# Tuning a minibinder against YbeY

Our target was YbeY from a Rhodospirillaceae bacterium, an endoribonuclease of a family involved in ribosomal RNA maturation. The site we will look at takes in several strands, a few helical residues and a proline-containing loop.

Here is the target: MDKSFFVDVTIDIAVERDVPSNIADAIKKVTRLAWHKIDMGNFSAELSMLLTTDAQVSRLNKDYRNKDKPTNVLSFSAADNSACLPDGVPVLLGDVVLGFETIREEAARHGKTFLDHACHLSVHGVLHLAGFDHATDESANEMQGLEIAVLAAAGIGDPYHTWVDAVE

And here is the starting binder, 69 residues long: MEIEEFEQPSLFYNYRIFVLGDIFLIVRRKRDGDEYDLRIQHNGKEYRVKLKKELTKEEAERIAEAVLQ

Folding the sequences together gives this model.
């Protein structure tokens, strides 16, 4: 409550008709919960989220990260540009981009709703912008633990649990 | 007090941030459009306004001074 967190969620018109009507509100909720949970300090922050096509993700991945393939989530950090701002100015964390078709395919394959999987990847992207990674077993366990806790607070099941019982 | 101005781009937006004391005006412009969002932060409160054009520094100063009154 004493620090503000602003998240702007944009649903690309190219995918708008194919996503749940509450997707933007759901993403806002879980990203705010994630930011509160990780408690990065006494400062305000903001970021943007874009849900778009895999084609757009692939183009961005190639243009800005030198990779030419779609992925389920990209994070573009802006934190290096924030070092000269006065105290109290909201820190711009950056941008998170979600690939619709890949998310839909992964959700179906693992027996998840599109909404639940998109929320998980949104939290994942926020944690990356905050400096978390999964390069070691220890950092992966920490990051996954935070993801599980945030999603549980939003009523979403453990994304790393086997789906055998849920699929049957 | 003299208003300070900062600029911070992101992938999809350009942010202009005006600071007068503890008042922050954050103007966000979509990089390939003319849509602007103004966010005013003061004393733990936040106000959001849609803009049809970019703020000048002088306009931002007048808004910030009005908030102080």
């Amino acid at each position: 409550m004493d620090k503000s967190f602003f998240v702007d969620v944009t649903i690309d018109i190219a995918v708008e008709r194919d996503v749940p009507s509450n997707i933007a509100d759901a993403i806002k909720k879980v990203t705010r919960l994630a930011w509160h949970k990780i408690d990065m300090g006494n400062f305000s922050a903001e970021l943007s989220m874009l849900l778009t096509t895999d084609a757009q993700v692939s183009r961005l991945n190639k243009d800005y990260r030198n990779k030419d393939k779609p992925t389920n989530v990209l994070s573009f950090s802006a934190a290096d540009n924030s070092a000269c701002l006065p105290d109290g100015v909201p820190v711009l964390l950056g941008d998170v981009v979600l690939g619709f078709e890949t998310i839909r395919e992964e959700a179906a394959r693992h027996g998840k709703t599109f909404l639940d999987h998109a929320c998980h990847l949104s939290v994942h992207g926020v944690l990356h912008l905050a400096g978390f990674d999964h390069a070691t077993d220890e950092s992966a366990n920490e990051m996954q633990g935070l993801e599980i806790a945030v999603l549980a607070a939003a009523g979403i099941g453990d994304p790393y649990h086997t789906w055998v019982d849920a699929v049957e | 007090m003299e208003i300070e101005e900062f600029e911070q781009p992101s992938l999809f937006y350009n942010y202009r941030i005006f600071v007068l004391g503890d008042i922050f005006l954050i103007v966000r412009r979509k990089r390939d459009g003319d849509e602007y969002d103004l966010r005013i932060q003061h004393n733990g409160k936040e106000y959001r306004v849609k803009l049809k054009k970019e703020l000048t520094k002088e306009e931002a100063e007048r808004i910030a001074e009005a908030v102080l009154q």

Every structure and binding effect I describe was computed, not measured. Each mutant was made from, and compared with, the baseline, meaning the best design up to that point. At the outset, the modelling could not place the binder reliably on the target.

## The binder's first loop and its sheet

We begin with Phe12→Gly, in a binder loop, where the phenylalanine had no contacts we could trust. The Phe12→Gly variant showed reduced predicted binding. It had no reliable placement either, so contacts cannot explain the drop, though glycine does remove a hydrophobic side chain and loosen a backbone. Phe12 stayed.

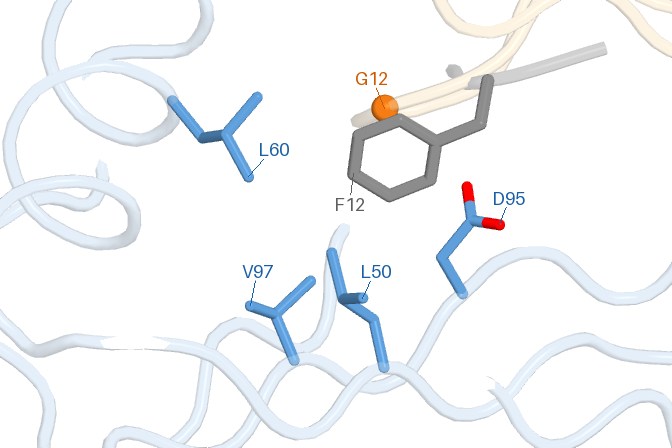
Phe12→Gly near target Leu50, Leu60, Asp95 and Val97, with the old side chain gray, the new one orange and target residues blue. Here and below, any dashes link polar atoms that lie close in one sampled model; the text counts only contacts that most of the models share.

Next came Arg48→Lys, on the binder's fifth strand, again with no known partners. With this mutation, the binder was predicted to hold the target about as firmly. One positive charge had replaced another, the placement remained uncertain, and the baseline stood.

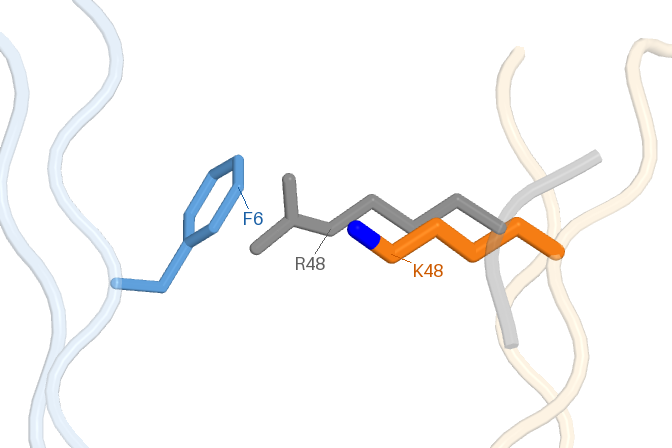
Arg48→Lys, with target Phe6.

Ile17→Met changed the second strand, where the isoleucine's contacts were equally unknown. Introduced into this binder, it was a roughly neutral change for predicted binding. Exchanging a branched hydrophobic side chain for a flexible one did not settle the complex, and Ile17 remained.

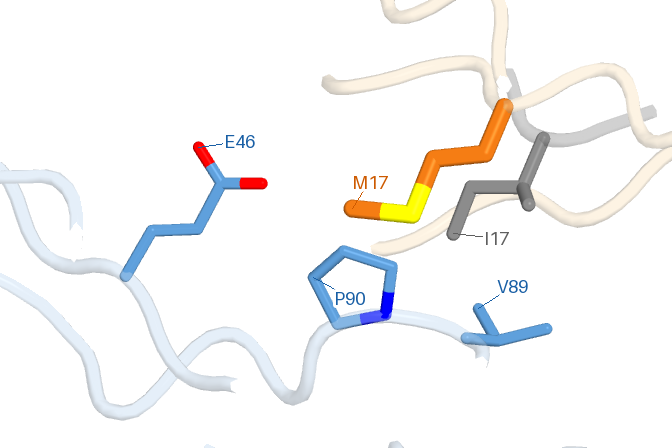
Ile17→Met, with target Glu46, Val89 and Pro90.

Then we returned to the loop and its unplaced phenylalanine, with Phe12→Leu. This variant showed improved predicted binding and became the baseline. Now we had a credible complex: Leu12 lay against target Leu50, Asp95 and Val97, and its backbone hydrogen-bonded to Asp95. I would infer that this spot suits a medium-sized aliphatic side chain, with a ring fitting poorly and glycine offering nothing to bury.

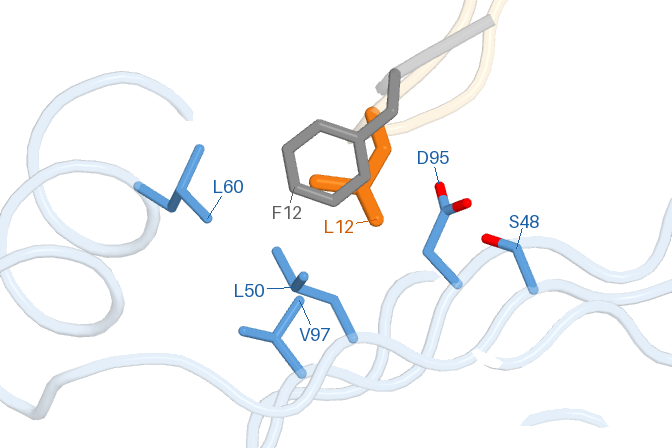
Phe12→Leu, with target Ser48, Leu50, Leu60, Asp95 and Val97.

## The hairpin across target Leu92 and Asp95

Tyr15→Met replaced a second-strand residue that rested on target Leu92. With it, the binder was predicted to hold the target more firmly, and Met15 was carried forward. The methionine reached both Leu92 and Glu46. Nearby, binder Gln8 gained a hydrogen bond to the backbone of target Pro90, Ser10 met Leu92, and Tyr13 bonded to target Asp8. Binder Gln8 left Asn81, and Leu11 lost its packing against Asp95. A slimmer, flexible side chain may have let the whole hairpin reseat.

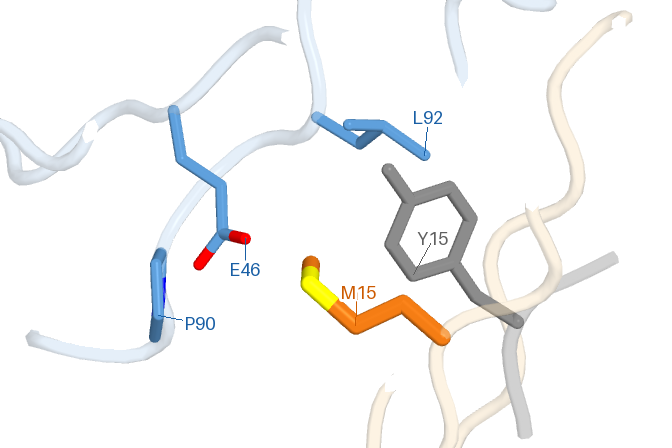
Tyr15→Met, with target Glu46, Pro90 and Leu92.

Leu11→Ala shortened a binder loop residue that touched target Tyr64 and Phe76 and bonded to Asp95 through its backbone. This was a roughly neutral change for computed binding, so Leu11 stayed. Alanine kept those same interactions, and binder Leu12 picked up target Leu60. The backbone here may matter more than the length of the side chain.

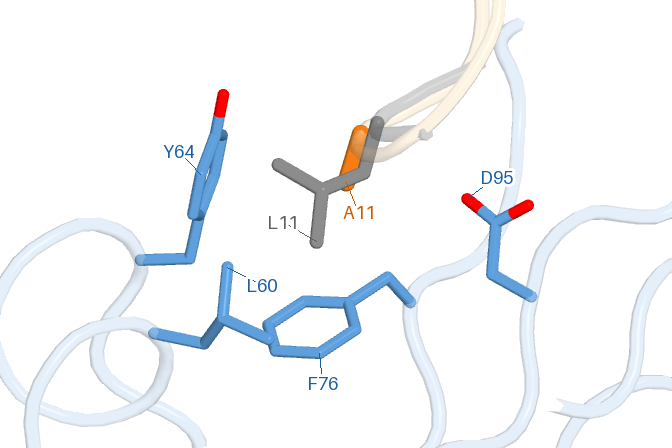
Leu11→Ala, with target Leu60, Tyr64, Phe76 and Asp95.

Now consider Met15→Gln, at the methionine lying against target Glu46 and Leu92. The variant showed reduced predicted binding and was set aside. Glutamine only grazed those residues, and binder Gln8 lost its hydrogen bond to the Leu92 backbone. Glutamine is about as long as methionine, so flexibility alone seems insufficient; the position probably needs to be both slim and nonpolar.

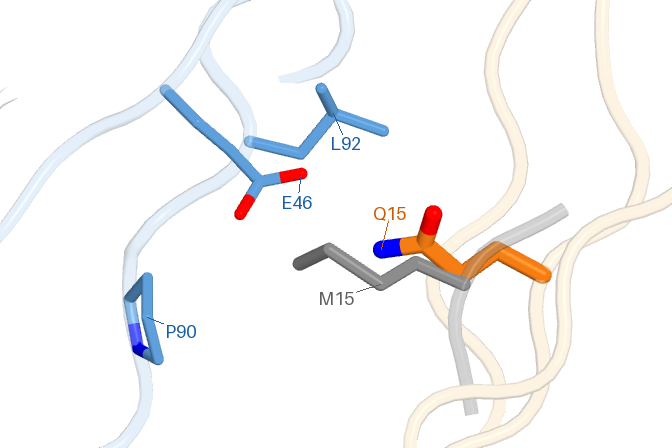
Met15→Gln, with target Glu46, Pro90 and Leu92.

Glu7→Lys reversed a charge on the binder's first strand, where the glutamate just brushed target Asn81. With Glu7→Lys, the binder was predicted to hold the target less firmly, and Glu7 stayed. Lysine was just as peripheral. Elsewhere, binder Leu11 gained target Leu60, while Tyr13 lost a hydrogen bond to target Thr10. The contacts at position 7 itself do not explain the result.

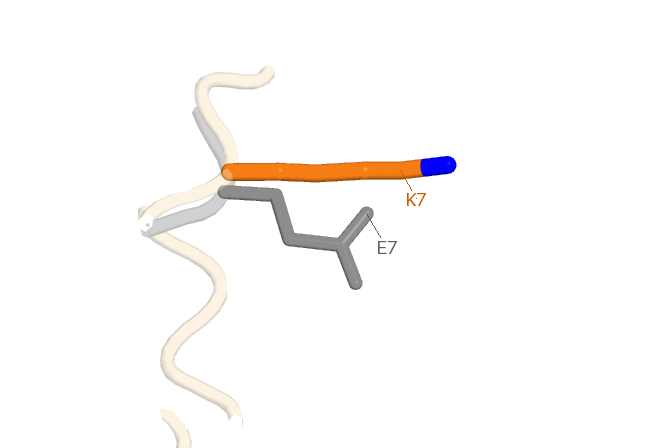
Glu7→Lys, with no target residue close enough to draw.

Leu12→Lys altered the loop residue that sat against target Leu50 and Asp95, its backbone bonded to the latter. It was a large setback for predicted binding and was discarded. The binder could no longer be placed reliably. You might expect a lysine to welcome a nearby aspartate, but burying a charge beside Leu50 probably cost more than any pairing could repay.

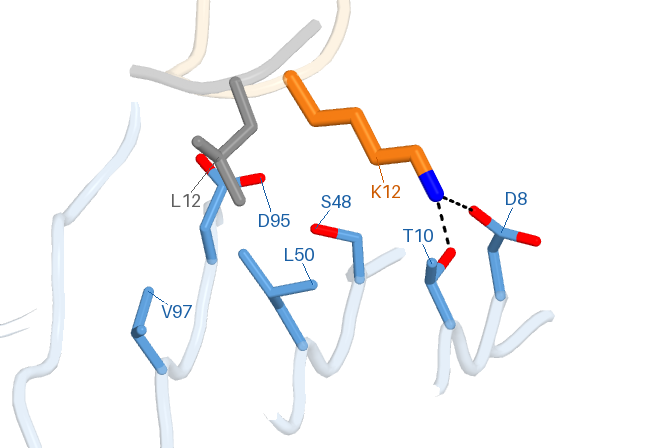
Leu12→Lys, with target Asp8, Thr10, Ser48, Leu50, Asp95 and Val97.

## The strands facing the target's proline loop

On the binder's third strand, Phe24→Met replaced a ring that touched target Gly88 and Val89. The variant showed improved predicted binding and became the baseline. Met24 lay against Val89 and Pro90. That proline also gained binder Ile17 as a neighbour, while losing Ile26. A pliable hydrophobic chain may follow this loop's contour better than a rigid ring does.

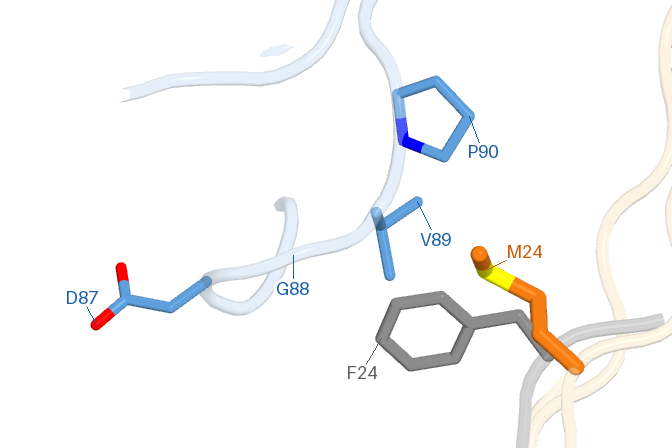
Phe24→Met, with target Asp87, Gly88, Val89 and Pro90.

The next mutant was a double, Phe6→Arg/Tyr13→Arg. Binder Phe6, on the first strand, covered target Leu85 and Pro86; Tyr13, on the second, bonded to target Asp8 and leaned on Ser48. With both mutations, the binder was predicted to hold the target far less firmly, and neither was kept. The complex lost its defined arrangement. A charge on the hydrophobic loop could be responsible, as could a long side chain at position 13, and we cannot separate the two.

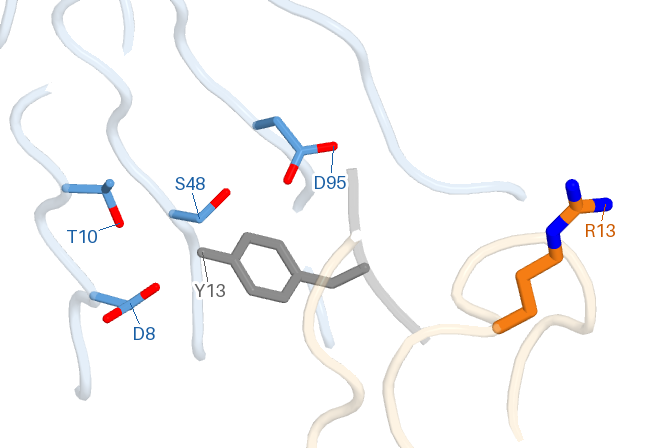
Tyr13→Arg from the double mutant, laid onto the earlier design's pose, with target Asp8, Thr10, Ser48 and Asp95.

Phe6→Tyr added a hydroxyl to that same binder ring over target Leu85 and Pro86. It was a roughly neutral change for predicted binding, leaving the baseline as it was. Tyrosine touched the same residues, which suggests that the ring did the work and the hydroxyl was simply tolerated.

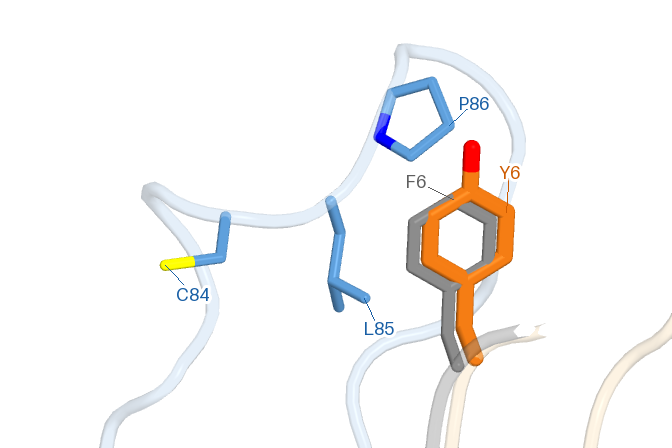
Phe6→Tyr, with target Cys84, Leu85 and Pro86.

Gln8→Leu came next, on the binder's first strand. The glutamine nestled among target Leu85, Val91 and Leu92 and hydrogen-bonded to the backbone of Pro90 and Leu92. The variant showed reduced predicted binding, so Gln8 stayed. Leucine touched Asn81, Leu85 and Leu92, but those bonds were gone. Binder Pro9 gained packing and a backbone bond with Asn81, and Arg28 reached target Phe6, evidently without compensating. A pocket lined with hydrophobic side chains can still need a polar partner for its backbone.

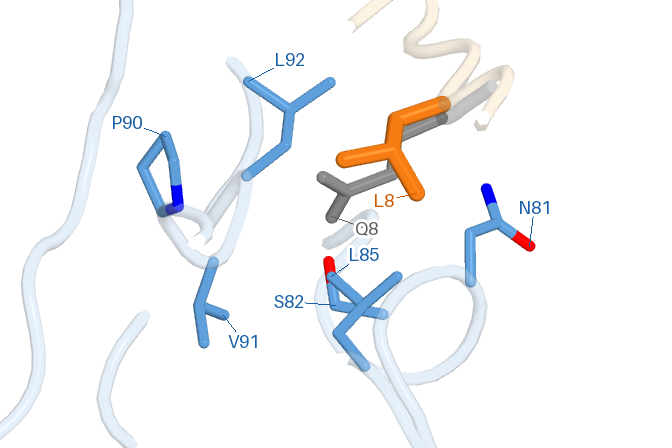
Gln8→Leu, with target Asn81, Leu85, Pro90, Val91 and Leu92.

In Phe6→Tyr/Ile17→Thr, the binder residues being replaced were the ring on target Leu85 and Pro86 and the isoleucine on Val89 and Pro90. With this pair, the binder was predicted to hold the target more firmly, and both mutations went forward. Tyr6 now reached Val89 as well, while Thr17 touched only Val89. Since Phe6→Tyr alone had been neutral, adding threonine made the difference, though it may have needed the tyrosine. Perhaps the smaller side chain gave the target loop room to settle.

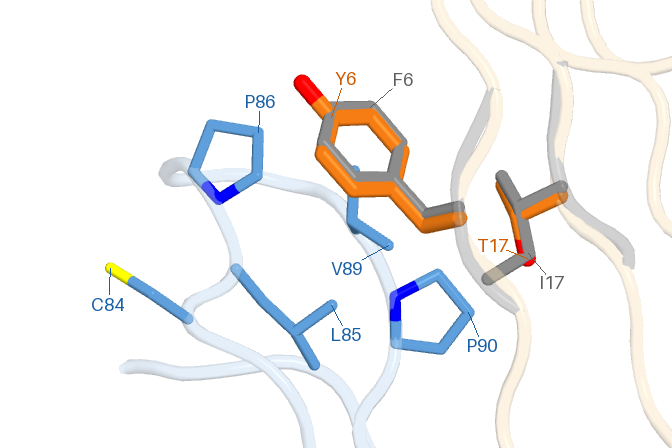
Phe6→Tyr/Ile17→Thr, with target Cys84, Leu85, Pro86, Val89 and Pro90.

Gln8→Phe revisited the binder glutamine that lay among target Leu85, Val91 and Leu92 and bonded to the loop's backbone. It was a large setback for predicted binding and was dropped. The ring kept those hydrophobic neighbours and added Asn81, yet made no hydrogen bonds. As with leucine, the missing amide is the likely cause, perhaps compounded here by bulk.

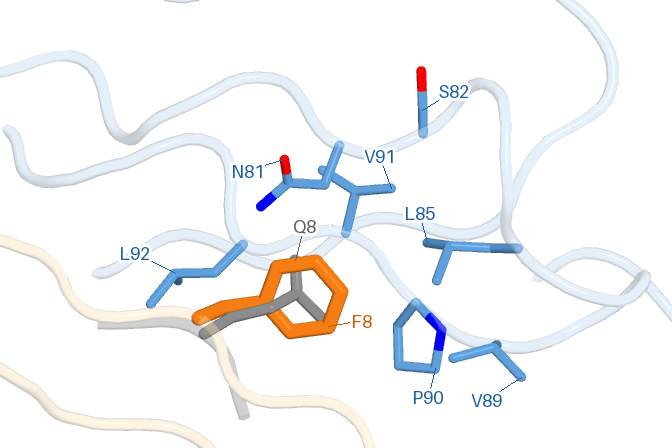
Gln8→Phe, with target Asn81, Leu85, Pro90, Val91 and Leu92.

Thr17→Tyr enlarged the binder residue resting on target Val89. This variant showed greatly reduced predicted binding, and Thr17 stayed. The tyrosine touched Val89 and Pro90 and even bonded to the Pro90 backbone. But binder Met15 lost Glu46 and Pro90, and Arg28, now against target Asp8, lost its salt bridge to Glu46. The ring seems to have won local contacts by displacing its neighbours.

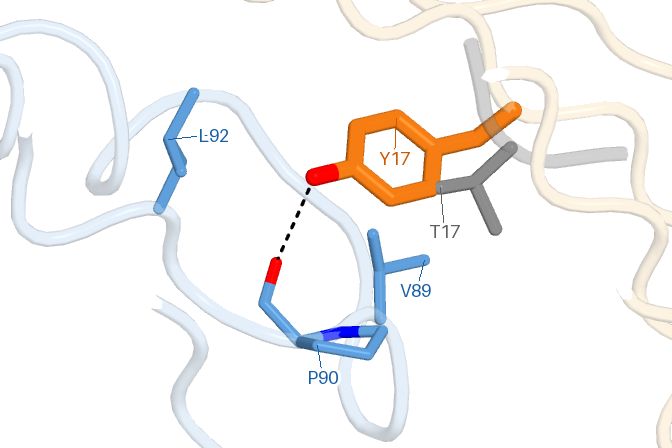
Thr17→Tyr, with target Val89, Pro90 and Leu92.

## Along the target's sheet

Ser10→Tyr changed a binder loop residue that touched target Leu92 and hydrogen-bonded to Asp95. With it, the binder was predicted to hold the target far less firmly, and the serine was retained. Tyrosine spread across Phe76, Ser77, Ala78, Leu92, Gly94 and Asp95, bonding to the backbone of Phe76 and Ser77. However, the serine's bond to Asp95 vanished, as did binder Leu11's backbone bond to it and Leu12's contact with Leu50. The bulk probably levered the loop out of its seat.

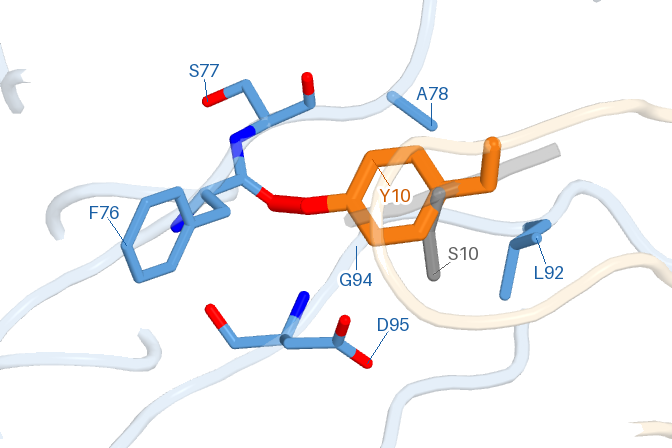
Ser10→Tyr, with target Phe76, Ser77, Ala78, Leu92, Gly94 and Asp95.

Lys30→Glu reversed a charge on the binder's third strand, where the lysine only skimmed target Thr10. It was a roughly neutral change for computed binding, and Lys30 remained. Glutamate found no lasting partner, and binder Arg28 lost a hydrogen bond to target Ser48. Apparently neither interaction carried much weight.

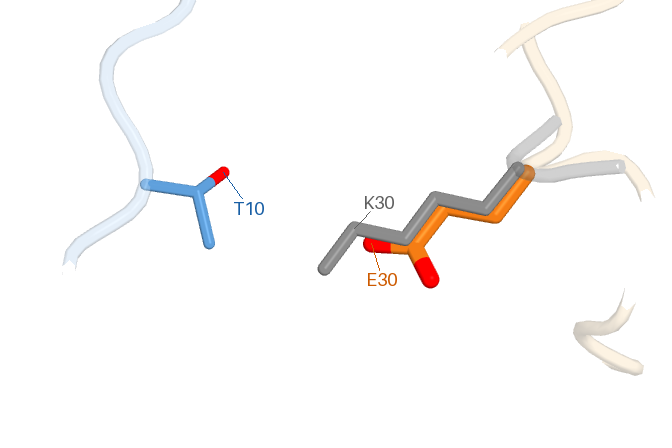
Lys30→Glu, with target Thr10.

Tyr13→His replaced the second-strand tyrosine that bonded to target Asp8 and Thr10 and leaned on Ser48. The variant showed improved predicted binding and became the baseline. His13 hydrogen-bonded to Ser48 in place of binder Arg28, and Lys30 settled against target Thr10. Binder Asp37 also came near target Asp8, a potentially repulsive pairing. The smaller ring may have let the sheets sit closer, although the contacts alone do not clearly explain the gain.

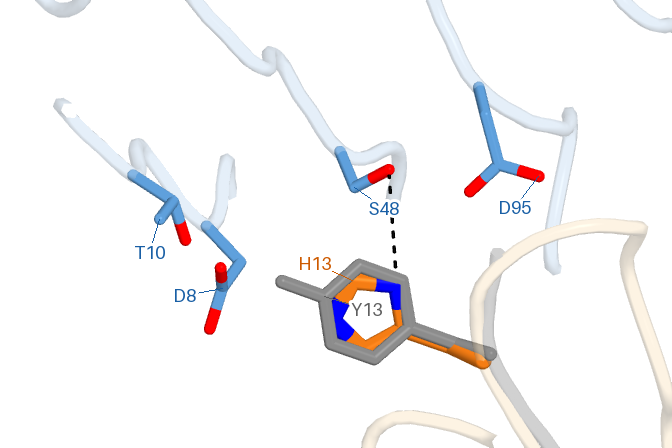
Tyr13→His, with target Asp8, Thr10, Ser48 and Asp95.

## The whole interface

That left Phe6→Tyr/Phe12→Leu/Tyr13→His/Tyr15→Met/Ile17→Thr/Phe24→Met as the best design overall. It was predicted to bind far better than the start, with a confidently modelled interface.

Here is its sequence: MEIEEYEQPSLLHNMRTFVLGDIMLIVRRKRDGDEYDLRIQHNGKEYRVKLKKELTKEEAERIAEAVLQ

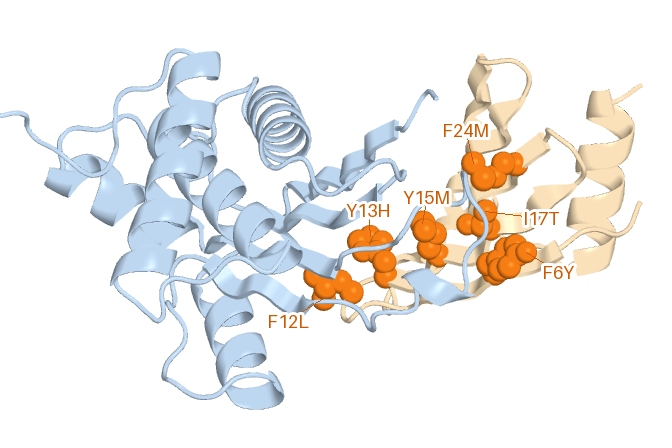
The final complex, with the target pale blue, the binder pale orange and side chains that differ from the start as orange spheres.

So what did this target want? Around its Asp95, the predictions favored a snug binder loop: a small hydrogen-bonding serine at 10, backbone bonds from 11 and 12, and leucine at 12 against target Leu50. Position 11 accepted either leucine or alanine.

Along the target's proline loop, they favored glutamine at binder position 8 to satisfy the backbone of Pro90 and Leu92, an aromatic ring at 6 over Leu85 and Pro86, flexible methionines at 15 and 24, and, alongside Tyr6, a small threonine at 17. On the target's sheet, they favored a compact histidine at 13 bonding to Ser48. Binder Arg28 and Arg39 formed modelled salt bridges with target Glu46, though neither was mutated to test its worth.

The predictions argued against glycine, lysine or phenylalanine at binder position 12, hydrophobic replacements at 8, glutamine at 15, lysine at 7, arginines at 6 and 13 together, and tyrosine at 10 or 17. Above all, they favored side chains that fitted without disturbing their neighbours over larger ones that simply touched more of the target.